The target is a bacterial enzyme, 2-amino-1-hydroxyethylphosphonate dioxygenase (glycine-forming). Its site is a patch of helices and adjoining loops, and the binder is a nanobody. All structures and binding outcomes here come from computation, not measurement.

Target sequence: MPTPAQIIDSTFALYAHHGSDDYIGEAITQLEHMSQAAQLAMAEGFDDEVVLAAFFHDIGHLCGGDASMGGYGVVSHERIGAEYLRRCGFGERMARLVQYHVEAKRYLTLRQAGYYQRLSEASRRTLEYQGGVMSEAEADAFERDPLFEVSLRMREWDERAKEVGVPVVDLDGLKQRALALL

Starting nanobody: QVQLVESGGGVVQPGRSLRLSCAASGSTSDIILMGWYRQAPGKQRELVASIITDVDFINYADSVKGRFTISRDNSKNTMYLQMNSLKPEDTAVYYCYALSVEYERGSSYDVSEYWGQGTQVTVSS

This is the structural model for those sequences.
């Protein structure tokens, strides 16, 4: 049985290879993108589980071990990432926040005027593969989820985490926070 | 260093099965992820299946779910891909893949990729 420390080392090692690859359609790396999402969550005062959900939100793109992260990205990366984090021993709240960052995009395309037009090209292109605009029934159910409000914050951080020149978050510090949650 | 050797490819009729093997040798204890990729003529290389070894997390491409099964025999350092209900669309060169991490002094990781030479799978009448 792997120890929590071994699990954390393997998880962060996925970033060591693919985290320096360009983020699709943007001028930053995958690691920079996820690092910025975590920094935004910290700046808004959220607990470590939310901060790490923000950091891990795109980890599903890294779980295949593709030598190139170029091209179109991984379909269902949010479900893959959530399943991976559950397998590691993280709680349901973290896993659901990771999974819901795509559902939040689908929700906002239904409920917020102008949201679709403000999406990046990559986010618009991927929406079709992710199930498209949420139905009214799906949106009503999502609004009742206890994680609804935080999921909208996660989506906002995902969309904002595209700034050039922002230093990567303290990775050793994040490892310690992640280890404490296991 | 890691070496990967694939075997088990061939020509089969639709609906039949094949089992691919990937024997790993060398510094295999440093491998954190293994997988199978395939490349059909004129197409990009795509993930078929992968295992993150510490937690045995398995990921399949949607096109093969329910038909293909990835597995490992750690005593033989061998990974397998059981391919059932083969379709003409599965015709491709199949590559074994491994991602290895060799810990450096400090907090840095030294990450290496390894690919097999590939084995041809052809599904046709």
């Amino acid at each position: 049985m792997p120890t929590p420390a071994q699990i954390i080392d393997s998880t962060f090692a996925l970033y060591a290879h693919h985290g320096s690859d360009d983020y699709i359609g943007e001028a930053i790396t995958q690691l920079e993108h996820m690092s910025q999402a975590a920094q935004l969550a910290m700046a808004e005062g959220f607990d470590d589980e939310v901060v790490l959900a923000a950091f891990f939100h795109d980890i599903g793109h890294l779980c295949g071990g593709d030598a190139s992260m170029g091209g179109y990205g991984v379909v269902s990366h949010e479900r893959i990432g959530a399943e991976y984090l559950r397998r590691c021993g993280f709680g349901e709240r973290m896993a659901r926040l990771v999974q819901y960052h795509v559902e939040a995009k689908r929700y906002l395309t239904l409920r917020q005027a102008g949201y679709y037009q403000r999406l990046s090209e990559a986010s618009r292109r991927t929406l079709e593969y992710q199930g498209g605009v949420m139905s009214e029934a799906e949106a009503d159910a999502f609004e009742r989820d206890p994680l609804f409000e935080v999921s909208l914050r996660m989506r906002e951080w995902d969309e904002r985490a595209k700034e050039v020149g922002v230093p990567v978050v303290d990775l050793d510090g994040l490892k310690q926070r992640a280890l404490a949650l296991l | 260093q890691v070496q990967l050797v694939e075997s088990g490819g061939g020509v089969v009729q639709p609906g039949r099965s094949l089992r691919l093997s990937c024997a790993a040798s060398g510094s295999t204890s440093d491998i954190i992820l293994m997988g199978w990729y395939r490349q059909a003529p004129g197409k990009q290389r795509e993930l078929v299946a992968s295992i993150i070894t510490d937690v045995d997390f398995i990921n399949y491409a949607d096109s093969v779910k329910g038909r293909f099964t990835i597995s490992r025999d750690n005593s033989k350092n061998t990974m397998y891909l059981q391919m059932n209900s083969l379709k003409p669309e599965d015709t491709a060169v199949y590559y074994c893949y491994a991602l290895s991490v060799e810990y450096e002094r400090g907090s840095s990781y030294d990450v290496s990729e390894y690919w097999g030479q590939g084995t041809q799978v052809t599904v046709s009448s």

Numbering runs sequentially along each chain, without an antibody scheme. At the start, the binder's CDR2 loop lies against target I7, S10, C63, I80, E83, Y84 and R87, while CDR3 covers A13, A16, H17 and K175. CDR1 and the framework reach the target loop from G64 to D66. Each round makes one change to the parent, meaning the best design so far.

What does I52->L do in CDR2? Predicted affinity is lower, so the start remains the parent. Like isoleucine, leucine rests against target C63 and Y84, and it also reaches L14, but binder F57 loses touch with C63. The two side chains are isomers, so shape probably matters here as well as hydrophobicity.

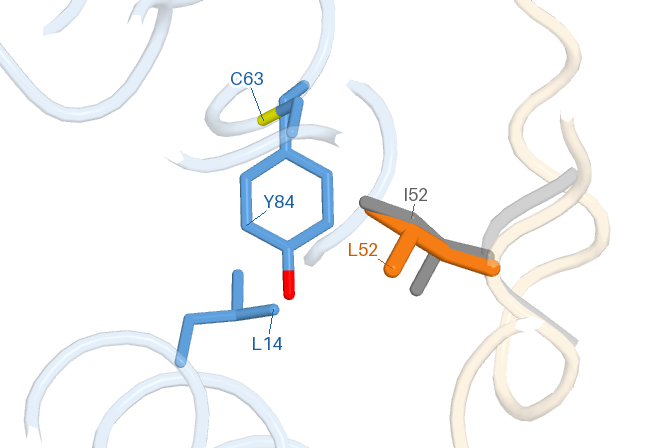
I52->L beside target L14, C63 and Y84, with the old side chain gray, the new one orange and target residues blue. Throughout, dashed lines are the polar contacts of just the one model drawn; the description keeps to bonds found in a majority of the models.

How does S50->F, also in CDR2, fare? It comes out far behind in the prediction and is dropped. Serine only grazes target C63 and G64, and with phenylalanine the complex cannot be modelled with confidence. There are no new contacts to read, but the ring may simply lack room.

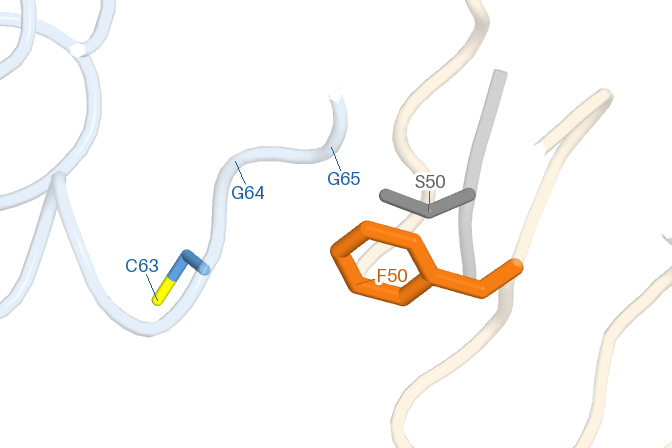
S50->F with target C63, G64 and G65.

And N59->L, further along the same loop? The predicted effect is positive, and this design becomes the parent. Asparagine lies against target I80, while leucine touches both I80 and C63. These neighbors are largely nonpolar, so a hydrocarbon side chain plausibly suits them better than an amide of similar size.

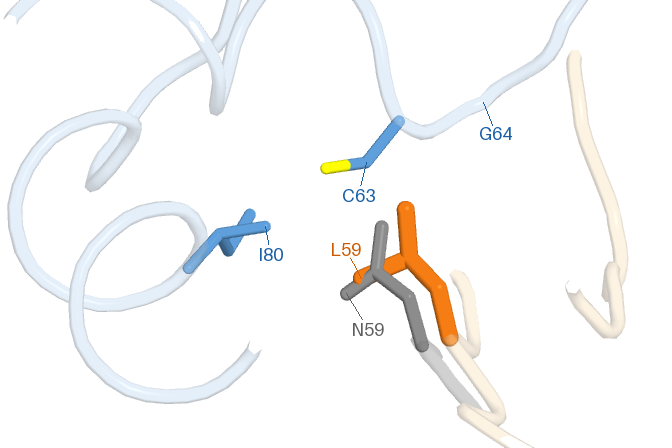
N59->L with target C63, G64 and I80.

What about the reverse swap in CDR3, L99->N? It is computed to be unfavorable and is not kept. Both residues sit against target H17, but the amide gains no hydrogen bond to pay for being covered. Elsewhere, binder Y109 loses its hydrogen bond to target D9 and its contact with F12, and several nonpolar contacts shift. Leucine seems the better partner for the histidine ring.

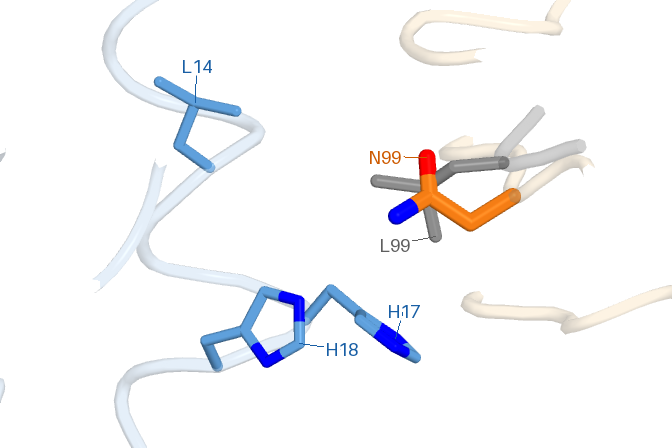
L99->N with target L14, H17 and H18.

Where does Y103->K in CDR3 lead? Predicted affinity is higher, so the parent now carries N59->L + Y103->K. Neither tyrosine nor lysine touches the target consistently, and binder Y37 even loses a hydrogen bond to the backbone of target D66. The contacts do not explain the gain.

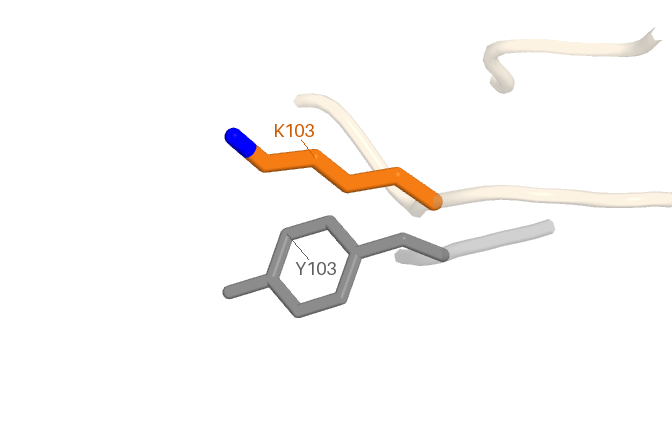
Y103->K, with no target residue close enough to draw.

What happens with S107->V in the same loop? It comes out behind in the prediction and is set aside. Serine touches target D172, and its backbone hydrogen-bonds to K175. Valine keeps only the D172 contact, although binder Y37 regains its bond to target D66. A branched, nonpolar side chain may sit poorly between these charged residues.

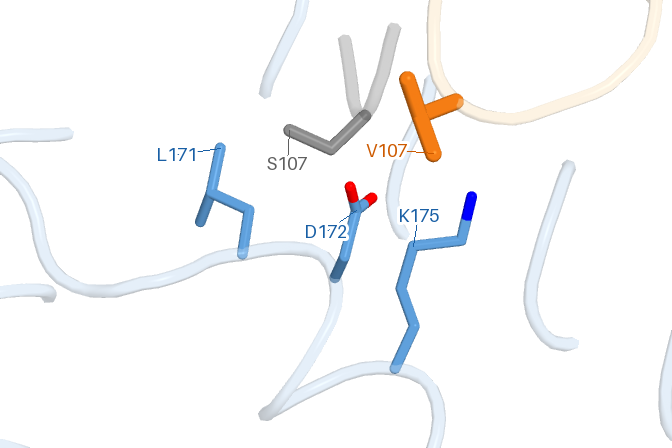
S107->V with target L171, D172 and K175.

Does R105->S in CDR3 make a difference? Predicted affinity is about the same, and the parent stays. Neither residue has a lasting contact with the target. Nearby, binder S107 lets go of target D172 and K175, while binder K103 reaches target D9 but also nears the like-charged K175. These shifts either cancel or matter little.

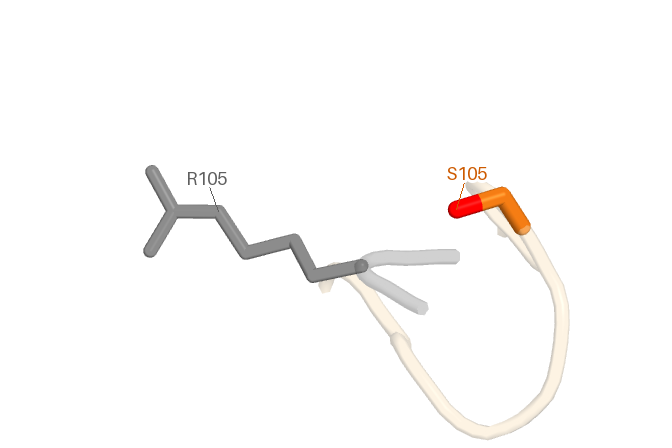
R105->S, with the old binder laid onto the new pose and no target residue close enough to draw.

What if the change is S107->G? The predicted effect is neutral, so serine stays. Glycine gives up target D172 but keeps the backbone hydrogen bond to K175, which needs no side chain. Together with the valine result, this suggests that smallness matters more here than the hydroxyl does.

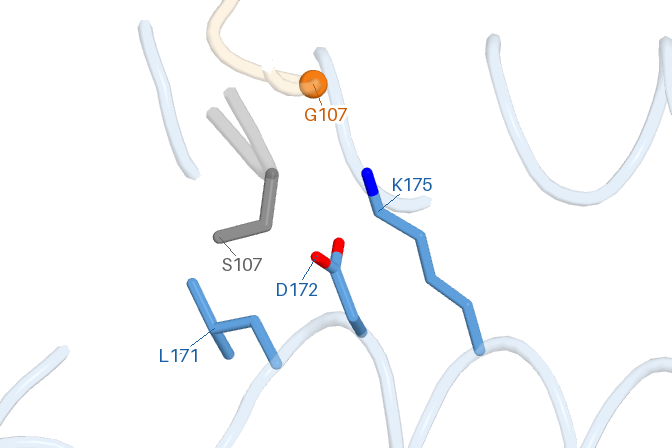
S107->G with target L171, D172 and K175.

Back in CDR2, how does D56->G compare? It comes out level in the prediction and is not adopted. Aspartate and glycine both merely brush target R87, and a few contacts come and go elsewhere. An acid near an arginine can look useful, but this one forms no steady salt bridge and appears dispensable.

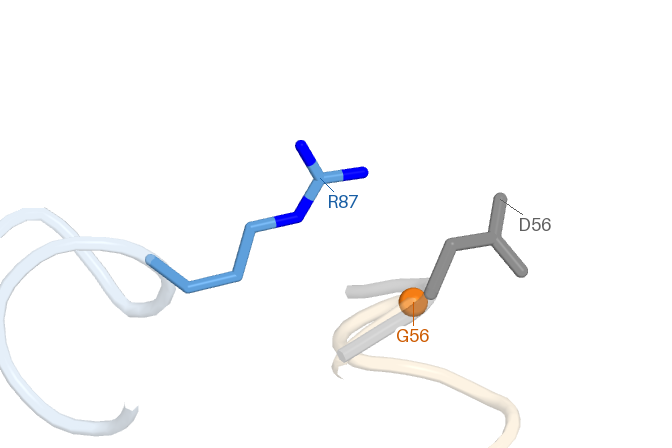
D56->G with target R87.

What follows from S50->E? The predicted effect is negative, and the parent is unchanged. Glutamate skims target C63, G64 and G65 without finding a partner for its charge, and binder Y37 loses its hydrogen bond to the backbone of target G64. Both larger residues tried here do worse in the prediction, which points to limited space beside this loop.

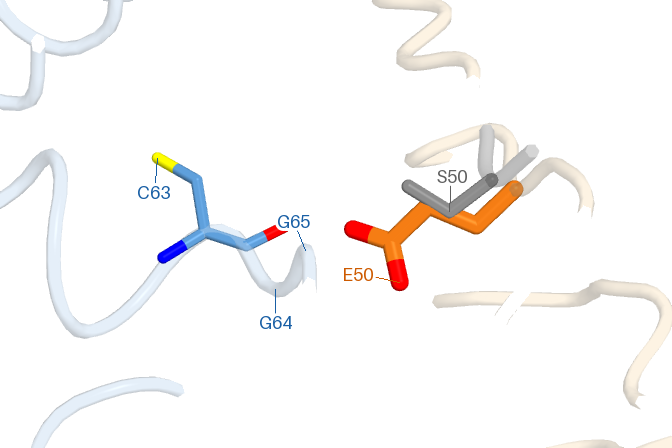
S50->E with target C63, G64 and G65.

Next, what does Y109->G do in CDR3? Predicted affinity is lower, so tyrosine is retained. In the parent it lies against target D9, F12, A13 and K175 and hydrogen-bonds to D9 and K175. Glycine holds none of these contacts. A broad ring with a polar tip seems well matched to this mix of nonpolar and charged residues.

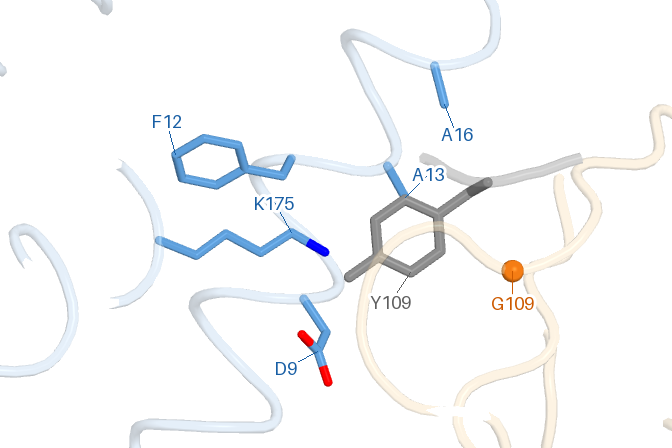
Y109->G with target D9, F12, A13, A16 and K175.

How about D54->V in CDR2? This change is computed to be favorable and joins the parent. Aspartate makes a hydrogen bond to target S10, whereas valine nestles against P2, Q6, I7 and S10. Binder V55 also gains target C88, and binder Y109 bonds to the backbone of target D9. A compact nonpolar group probably suits this spot better than a charge, even at the price of a hydrogen bond.

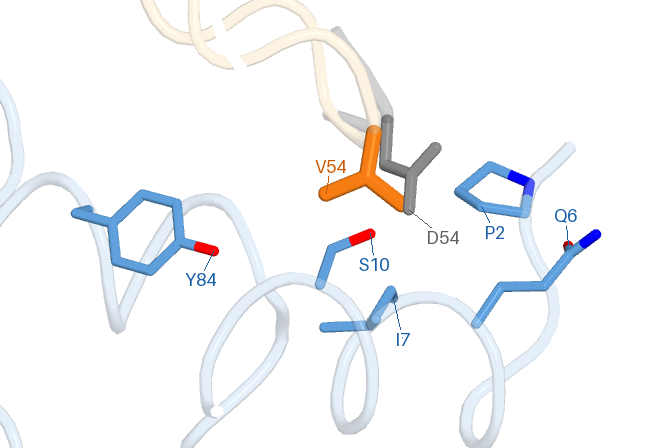
D54->V with target P2, Q6, I7, S10 and Y84.

What is the effect of G106->I in CDR3? It is computed to be unfavorable and is discarded. Like glycine, isoleucine hardly meets target D172 and K175. Meanwhile binder S107, Y109 and V111 lose contacts with target L171, K175 and A16, respectively. The loop may rely on glycine's backbone freedom to position those residues.

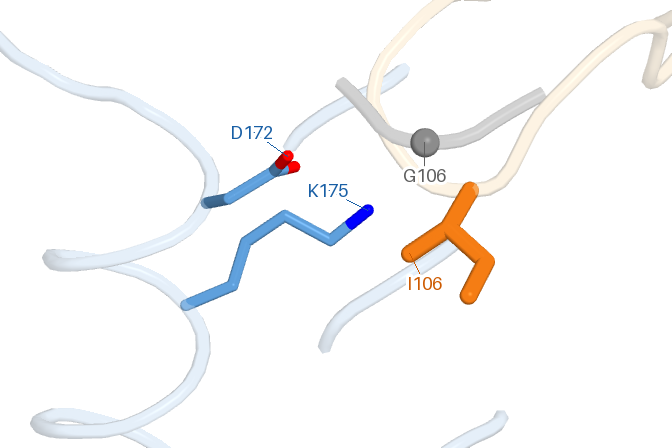
G106->I with target D172 and K175.

How does V54->Y turn out? The prediction puts it behind, so valine stays. Tyrosine keeps target I7 and S10 and adds a hydrogen bond to Y84, but gives up P2 and Q6. Binder I32 also loses target S10 and A13, and binder V55 loses target Y84. Valine is ahead of both hydrogen-bonding residues seen here, so close nonpolar fit appears to count for more.

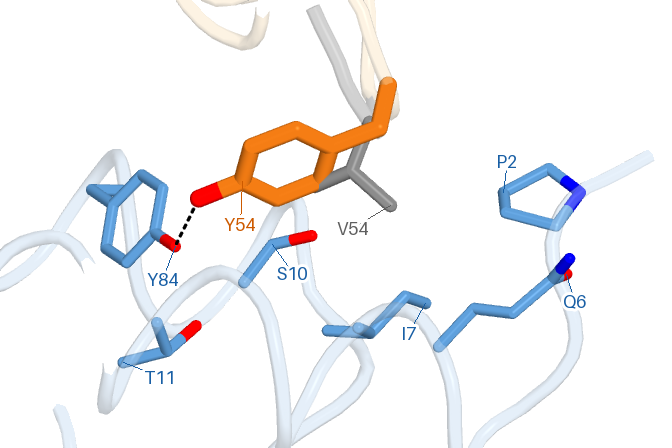
V54->Y with target P2, Q6, I7, S10, T11 and Y84.

And next door, V55->W? Predicted affinity is much lower, and the change is rejected. Valine fits among target I7, Y84, R87 and C88, with a backbone hydrogen bond to R87. Tryptophan reaches P2 but loses I7 and that bond, while binder I52 and V54 lose target C63 and I7, respectively. The large ring likely pushes CDR2 out of its seat.

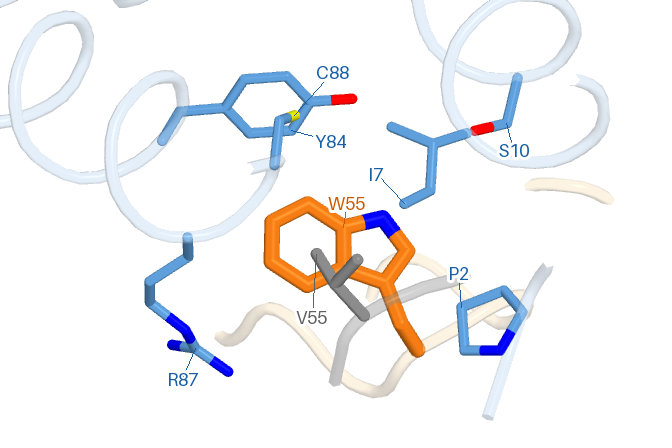
V55->W with target P2, I7, S10, Y84, R87 and C88.

What comes of F57->W in CDR2? The predicted effect is strongly negative, so phenylalanine remains. It spans target C63, I80, E83, Y84 and R87, and tryptophan keeps all but C63. Yet binder I32, V54 and V55 lose target S10, Q6 and I7, respectively. The wider ring seems to disturb its neighbors, though such modest shifts may not explain the whole drop.

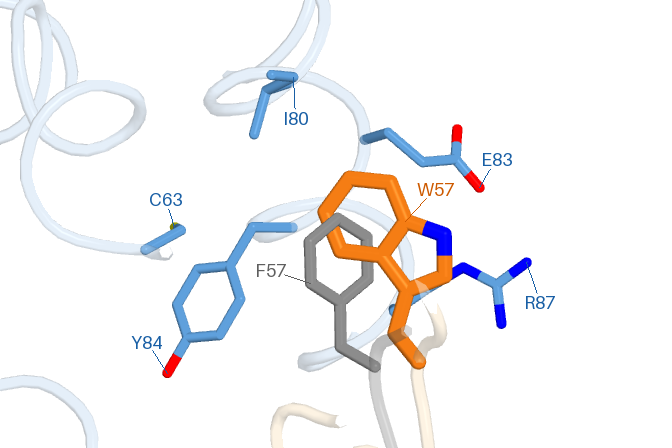
F57->W with target C63, I80, E83, Y84 and R87.

The best design overall carries D54->V + N59->L + Y103->K. It comes out far ahead of the start in the prediction, with a confidently modelled interface.

Final nanobody: QVQLVESGGGVVQPGRSLRLSCAASGSTSDIILMGWYRQAPGKQRELVASIITVVDFILYADSVKGRFTISRDNSKNTMYLQMNSLKPEDTAVYYCYALSVEKERGSSYDVSEYWGQGTQVTVSS

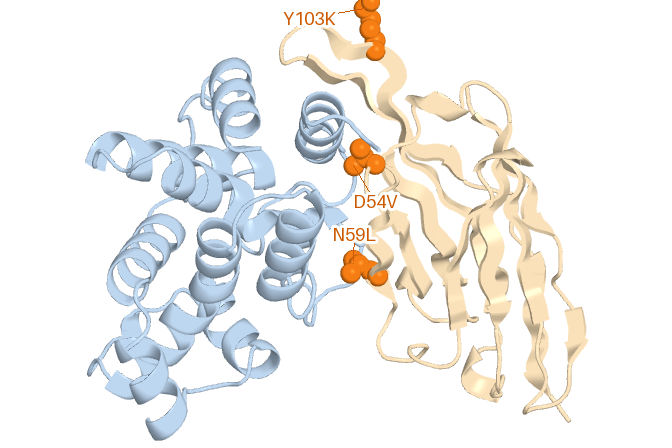
The final complex, with the target pale blue, the binder pale orange and side chains that differ from the start as orange spheres.

For this target, the predictions favor a closely fitted, nonpolar CDR2. Binder V54 and V55 supply compact side chains around target I7, I52 and L59 meet target C63, and F57 lays a single ring along the helix from target I80 to R87. In CDR3, they favor a nonpolar residue at 99 against target H17 and tyrosine at 109, which links target D9, F12, A13 and K175. Binder I32, V111 and E113 add contacts along the stretch from target S10 to H17, but are untested. Lysine is preferred to tyrosine at 103 for no evident reason, while 56 and 105 tolerate the smaller residues tried.

The predictions also favor keeping binder positions 50, 106 and 107 small. They argue against large rings at 54 and 55, a wider ring at 57, leucine at 52, and the polar residues seen at 54, 59 and 99.